# Side-chain replacements in a minibinder against a Dialister Asp23/Gls24 protein

The starting design is an 85-residue minibinder modelled against an Asp23/Gls24 family envelope stress response protein from Dialister. Every structure and every verdict on binding here comes from prediction, not measurement.

Target sequence: MAAAEIKTSLGIISISEQVLATIARDTALQINEVMSMDGRYSHGISSVIGDGDAEGVRVSIRNKNVIIDLYICVKHGMRIPAVALQLQEAVKEDIFQYTGITVAEVNVNVQQIVFGAAR

Starting design: GIRVTNEGPKTPEAEKLAKDMAKLLEDAMKADGLSEKPTVEITLELKPSQVKEVQKKADKAKKKVKKAPHNSFFEAARLILQILQ

Predicted starting complex, target first:
């Protein structure tokens, strides 16, 4: 089951996990506190070096529940629980707005905290 | 990739609508620079009386997507969902 299915009055829409991952990644990167996605954790979604569409996002569909795992890097000094809540709310809202799909879980994994000017 | 299948009336008008919706999403994917890995499959189950109205809405959505400064693909998907609901 690599896709979410949406029944509508005029038809059926089937959206792949890659579409959901792309929305989640783009939403997360709009959050100022998020420095970057950690692309090492796009397990099973991206098999091509340089494919950034779903970097740092893993989408799972279990018993028709959509579960999204985010792997991010944040700035030092941020209140991590507040950033995580903001991400959870934003990702759920954006996916619902674009696809009508209700996400069951958004898990936020902070992989790295960046101190000062990281580059 | 995008695939739109017509399970409704087998008329040129209904087949054109399916092709137009597929092209709308395909063009939006290209405009956003997305890879071909994202997949949307749509099965249209319109009644004959609905085809003309849905075609008008799809044409209007095409114009809105062309005006979108960012996220053309997600905007196209949102508009199509709105049309089909």
């Amino acid at each position: 089951m690599a896709a979410a299915e949406i029944k509508t009055s005029l038809g059926i829409i089937s959206i792949s996990e890659q579409v959901l991952a792309t929305i989640a990644r783009d939403t997360a990167l709009q959050i100022n506190e998020v420095m970057s996605m950690d692309g090492r954790y796009s397990h099973g979604i991206s098999s091509v070096i340089g494919d950034g569409d779903a970097e740092g996002v893993r989408v799972s569909i279990r018993n028709k529940n959509v579960i999204i795992d985010l792997y991010i890097c944040v700035k030092h000094g941020m209140r991590i629980p507040a950033v995580a809540l903001q991400l959870q709310e934003a990702v759920k809202e954006d996916i619902f707005q674009y696809t009508g799909i209700t996400v069951a879980e958004v898990n936020v994994n902070v992989q790295q905290i960046v101190f000062g000017a990281a580059r | 990739g995008i695939r739109v299948t017509n399970e409704g009336p087998k008329t040129p008008e209904a087949e054109k609508l399916a092709k137009d919706m597929a092209k709308l999403l395909e063009d939006a994917m290209k405009a956003d620079g997305l890879s071909e890995k994202p997949t949307v499959e749509i099965t249209l189950e319109l009644k004959p009386s609905q085809v003309k109205e849905v075609q008008k809405k799809a044409d209007k959505a095409k114009k809105k997507v062309k005006k979108a400064p960012h996220n053309s693909f997600f905007e196209a998907a949102r508009l199509i969902l709105q049309i089909l609901q």

The binder's second strand pairs with a target strand, with backbone hydrogen bonds linking binder Thr39, Glu41, Thr43 and the loop residue Glu45 to target Ser16, Ser14, Ile12 and Leu10. The binder's third helix covers a largely nonpolar surface alongside, which includes target Ile13, Val19, Ile23 and Tyr98. The loop leading into the binder's strand reaches the target's acidic Asp51 and Asp53. This design is the first running best.

## Leucine 81 to arginine

Binder Leu81, on the third helix, rests against target Ile13 and Thr99. The replacement is predicted to destabilize the complex greatly. No reliable pose emerges, probably because a long, charged side chain is hard to bury on this mostly nonpolar patch.

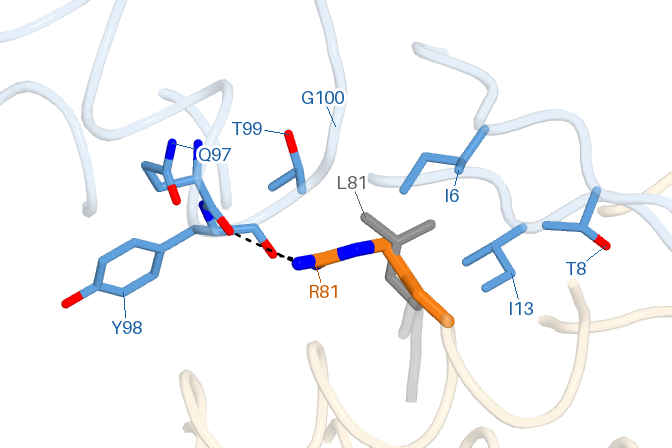
Leucine 81 to arginine, with the old side chain gray, the new one orange, and target residues including Ile13, Tyr98 and Thr99 blue. In every panel, a dashed line is a polar contact in that particular model; the description keeps to bonds found in a majority of the models.

## Arginine 78 to methionine

One helical turn earlier, binder Arg78 lies against target Gln97 and Tyr98. With methionine, the variant scores far below the running best and cannot be placed with confidence. Methionine keeps a long, flexible chain, so arginine's charged tip may be what is missed.

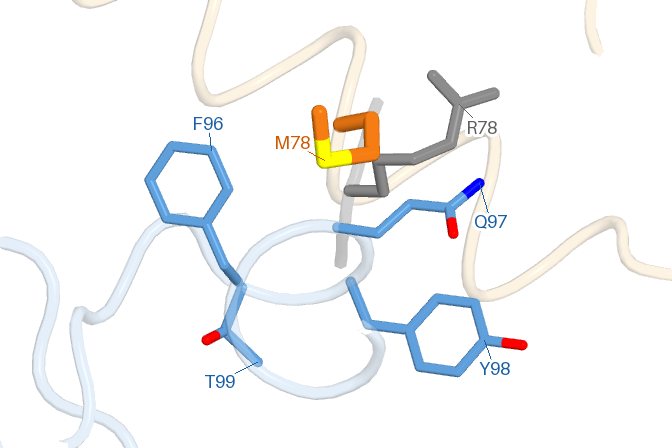
Arginine 78 to methionine, beside target Phe96, Gln97, Tyr98 and Thr99.

## Lysine 10 to proline

Binder Lys10 sits in a loop and makes no consistent contact with the target. Proline is predicted to destabilize the complex severely, leaving the pose uncertain. Contacts do not explain this, though proline's ring may restrict the backbone in a way that disturbs the binder's fold.

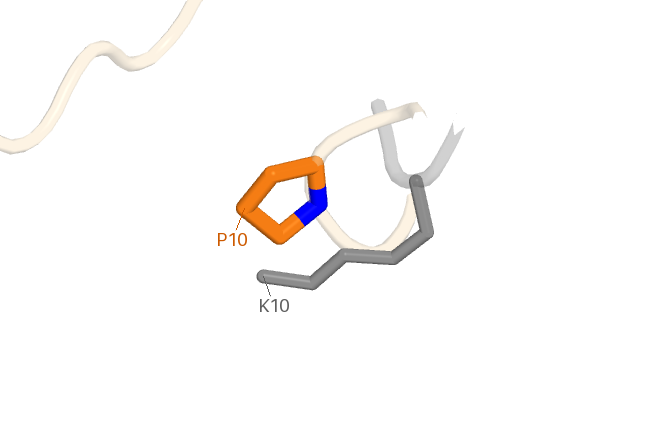
Lysine 10 to proline, overlaid on the earlier design's pose, with no target residue close enough to draw.

## Leucine 84 to threonine

At the end of the third helix, binder Leu84 nestles among target Thr8, Leu10 and Ile13 and takes part in backbone hydrogen bonds with Thr8, Ser9 and Leu10. Threonine scores far below leucine, with no dependable placement. A shorter, more polar side chain probably cannot fill this nonpolar corner.

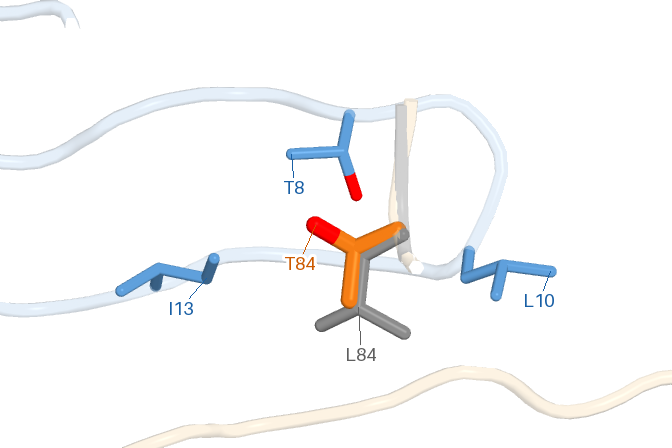
Leucine 84 to threonine, among target Thr8, Leu10 and Ile13.

## Lysine 37 to asparagine

Binder Lys37, in the loop before the second strand, leans on target Gln18 and forms a salt bridge with Asp51. A large destabilization is predicted for this replacement, and the binder's position becomes unclear. Asparagine is neutral, so loss of the charge pair is a likely cause.

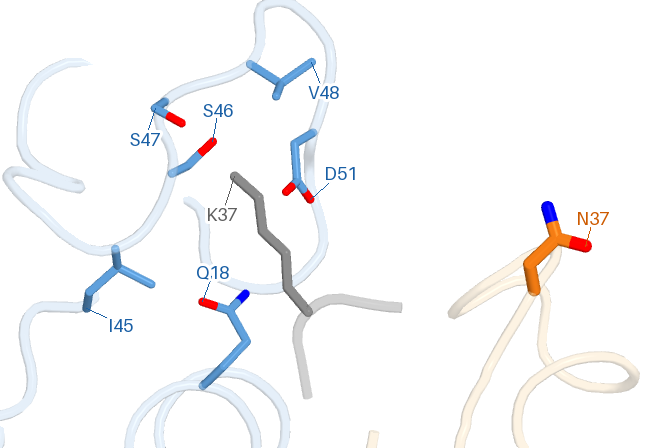
Lysine 37 to asparagine, overlaid on the earlier design's pose, near target Gln18, Val48 and Asp51.

## Threonine 43 to isoleucine

Binder Thr43, in the second strand, pairs with target Ile12 through the backbone. The isoleucine variant scores far below the running best and yields no trustworthy pose. Backbone bonding alone does not explain this, since isoleucine also suits strands. Threonine's hydroxyl or smaller size may matter.

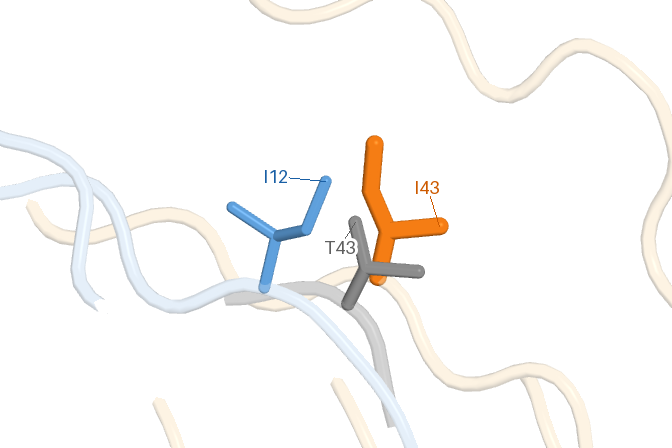
Threonine 43 to isoleucine, opposite target Ile12.

## Threonine 43 to phenylalanine

The same binder position, paired with target Ile12, now receives an aromatic ring. This is predicted to destabilize the complex sharply, and the docking is unresolved. Both replacements are larger and less polar than threonine, which suggests a preference for a small, polar residue.

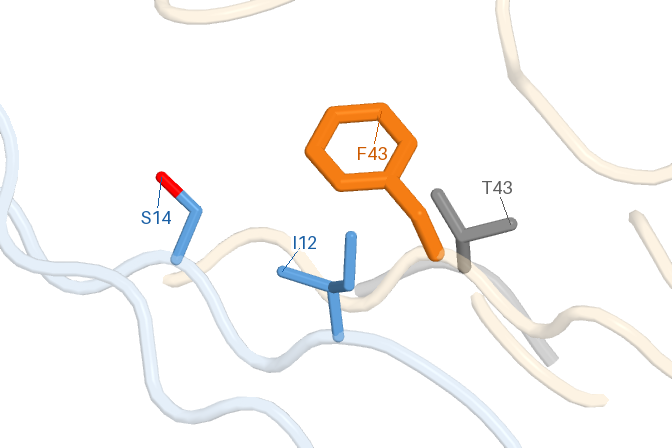
Threonine 43 to phenylalanine, near target Ile12 and Ser14.

## Lysine 37 to isoleucine

A branched hydrocarbon replaces binder Lys37, the partner of target Gln18 and Asp51. The variant scores far below the running best, without a reliable pose. Neither a polar nor a nonpolar neutral residue substitutes for lysine, pointing to its positive charge and perhaps its reach.

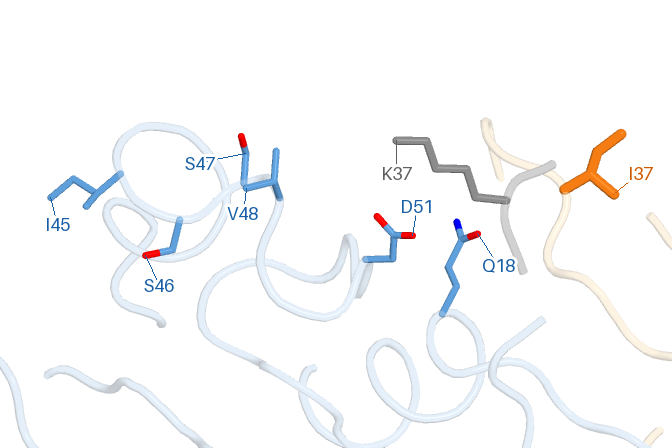
Lysine 37 to isoleucine, near target Gln18, Val48 and Asp51.

## Glutamate 75 to aspartate

Binder Glu75, on the third helix, only grazes target Tyr98. Shortening it by one carbon is predicted to destabilize the complex greatly, and no clear arrangement results. So faint a contact explains little, but aspartate is a poorer helix former and may unsettle this interface helix.

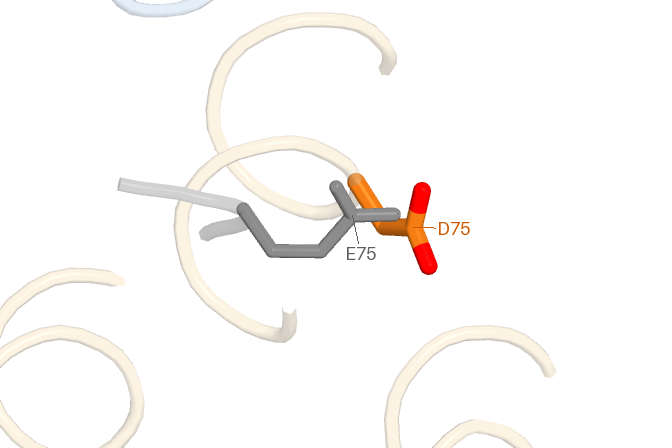
Glutamate 75 to aspartate, with no target residue near enough to show.

## Leucine 44 to histidine

Binder Leu44, in the second strand, has only marginal contact with target Leu10. Histidine scores far below it and leaves the binder without a convincing placement. The leucine may mainly support the binder's own core, where a polar ring would fit poorly.

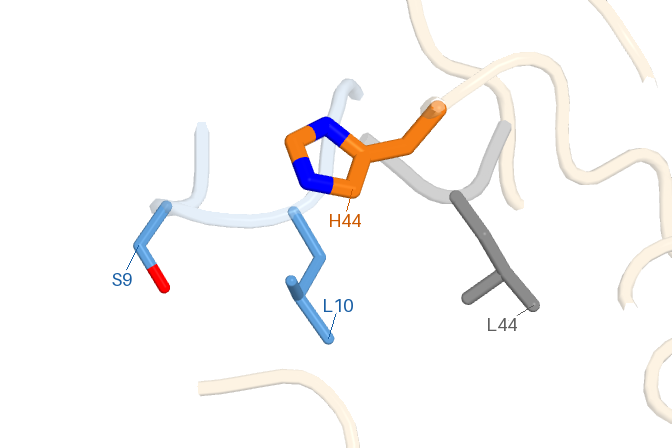
Leucine 44 to histidine, beside target Ser9 and Leu10.

## Serine 35 to histidine

Binder Ser35, in the loop before the second strand, forms backbone and side-chain hydrogen bonds with target Asp53. The variant scores below the running best, which is still the starting design. His35 finds no lasting partner, and packing is lost between binder Lys37 and target Gln18 and between binder Pro38 and target Val19. The bulkier ring seems to displace the loop.

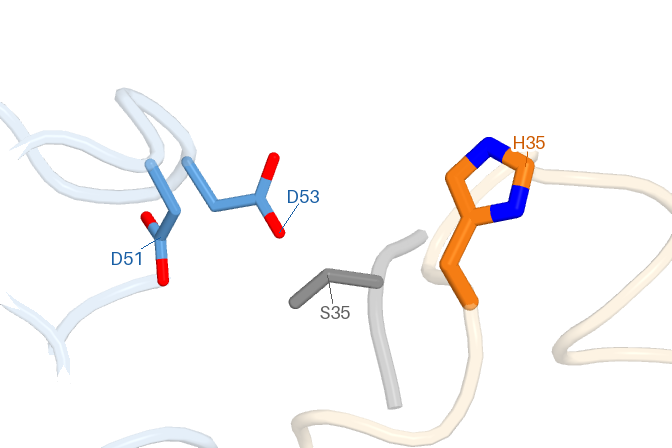
Serine 35 to histidine, near target Asp51 and Asp53.

## Proline 38 to asparagine

Binder Pro38, the last residue of that loop, sits against target Gln18 and Val19. Asparagine is predicted to stabilize the complex, and this variant becomes the running best. Asn38 keeps the packing and adds hydrogen bonds to target Thr22 and Asp53. Its amide probably helps by engaging polar groups that proline's ring cannot. The replacement is carried forward.

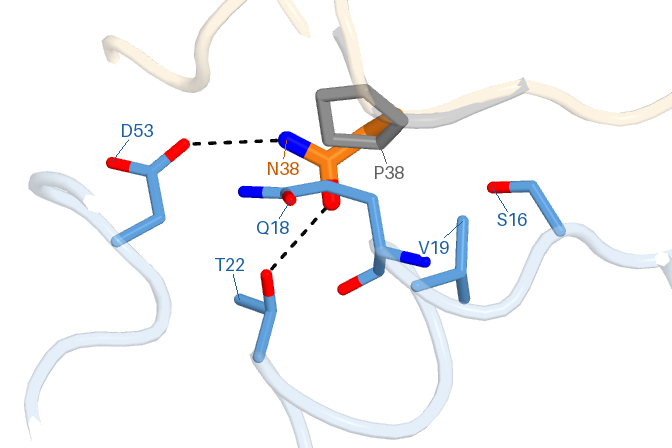
Proline 38 to asparagine, among target Gln18, Val19, Thr22 and Asp53.

## Phenylalanine 74 to tryptophan

Binder Phe74, on the third helix, fits among target Thr22, Ile23, Asp26 and Tyr98. Tryptophan scores below the running best and is not kept. Trp74 touches target Val19, Thr22, Ile23 and Tyr98 and hydrogen-bonds to Asp26, while binder Gln85 gains contact with target Thr8. However, binder Phe73 loses target Val19, and binder Leu81 loses target Ile13. The larger ring may shift the helix, gaining contacts at its neighbours' expense.

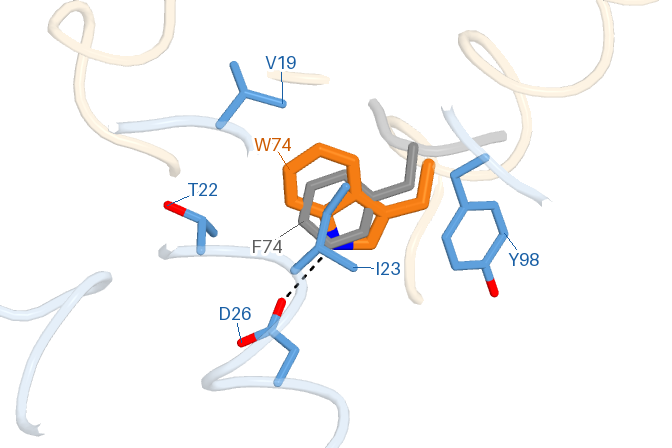
Phenylalanine 74 to tryptophan, among target Val19, Thr22, Ile23, Asp26 and Tyr98.

## Phenylalanine 73 to leucine

The adjacent binder residue, Phe73, covers target Val19. This replacement is predicted to destabilize the complex by a wide margin. Leu73 holds no consistent target contact, and binder Glu45 loses its packing against target Gly11, although binder Ser35 gains a hydrogen bond to target Asp53. Leucine is nonpolar too, but apparently lacks the ring's reach.

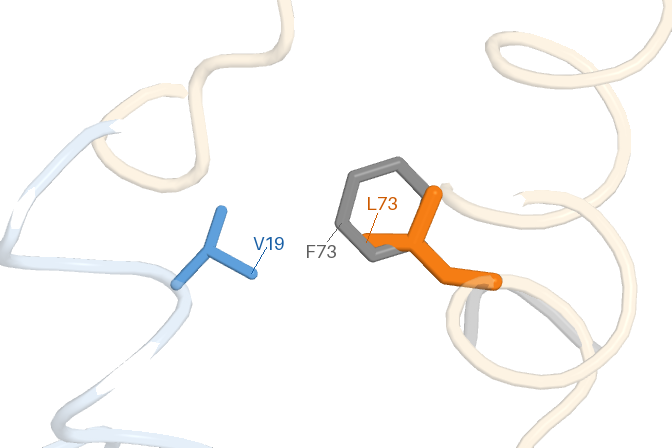
Phenylalanine 73 to leucine, beside target Val19.

## Histidine 70 to lysine

Binder His70 lies in the loop before the third helix, with no regular target partner. The variant scores about level with the running best, so histidine stays. Lys70 does not engage the target either, consistent with a position that contributes little to the interface.

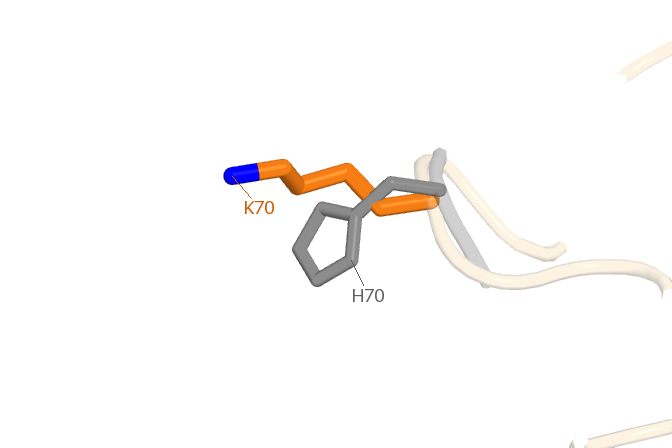
Histidine 70 to lysine, with no target residue within drawing distance.

## Glutamate 45 to phenylalanine

Just past the second strand, binder Glu45 shares a backbone hydrogen bond with target Leu10 and lies against Gly11. Predicted stability is essentially unchanged with phenylalanine, and the replacement is not carried forward. Phe45 preserves those contacts and also reaches target Ile12. The backbone bond, which either residue supplies, probably matters more than the added packing.

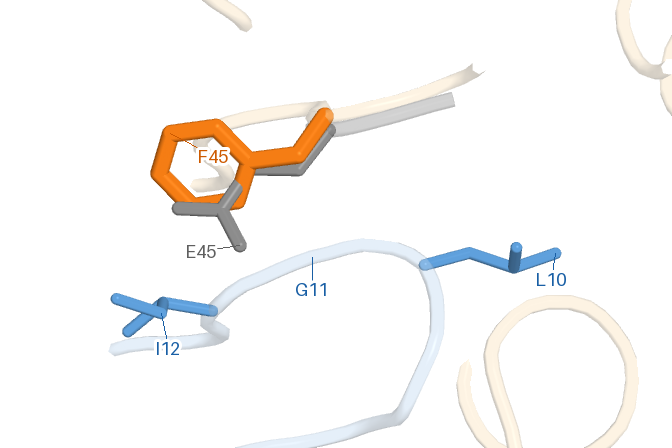
Glutamate 45 to phenylalanine, along target Leu10, Gly11 and Ile12.

## Alanine 77 to isoleucine

Binder Ala77, on the third helix, just brushes target Tyr98. The isoleucine variant scores above the running best and takes its place. Ile77 lightly touches target Ile15, Val19, Tyr98 and Thr99. Elsewhere, hydrogen bonds are gained from binder Ser35 to target Asp53 and from binder Asn71 to target Asp26, while binder Asn38 loses its packing against target Gln18. Isoleucine plausibly fills spare nonpolar space, though its contacts are faint and the other adjustments may contribute.

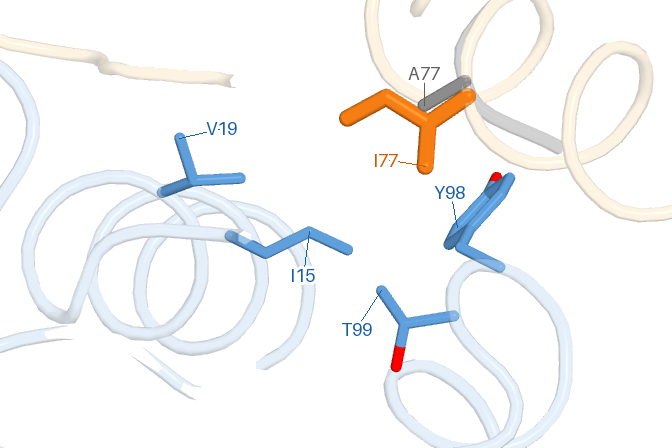
Alanine 77 to isoleucine, among target Ile15, Val19, Tyr98 and Thr99.

## The resulting design

The best design overall carries proline 38 to asparagine and alanine 77 to isoleucine. It scores far above the starting design, and its interface is predicted with confidence.

Final sequence: GIRVTNEGPKTPEAEKLAKDMAKLLEDAMKADGLSEKNTVEITLELKPSQVKEVQKKADKAKKKVKKAPHNSFFEAIRLILQILQ

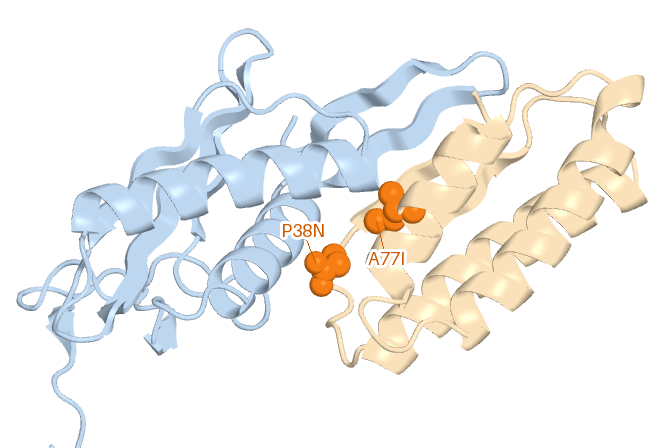
The whole final complex, with the target pale blue, the binder pale orange, and the side chains that differ from the start as orange spheres.

## What this target wants from a binder

The predictions favor a binder strand paired along target Leu10 to Ser16, with a helix covering the neighbouring nonpolar surface. On that helix they favor phenylalanine at 73 and 74, a medium-sized nonpolar residue such as isoleucine at 77, arginine at 78, and leucine at 81 and 84. In the binder loop facing target Asp51 and Asp53, they favor a small hydrogen-bonding residue at 35, a positive charge at 37 and an amide at 38.

Among binder positions, they argue against arginine at 81, a short polar residue at 84, a smaller side chain at 73, extra bulk at 35 or 74, and neutral residues at 37 or 78. Positions 45 and 70 tolerate the replacements tried, but little side-chain contact does not make a position safe to change. Proline at 10, larger nonpolar residues at 43, histidine at 44 and aspartate at 75 are all predicted to destabilize the complex greatly.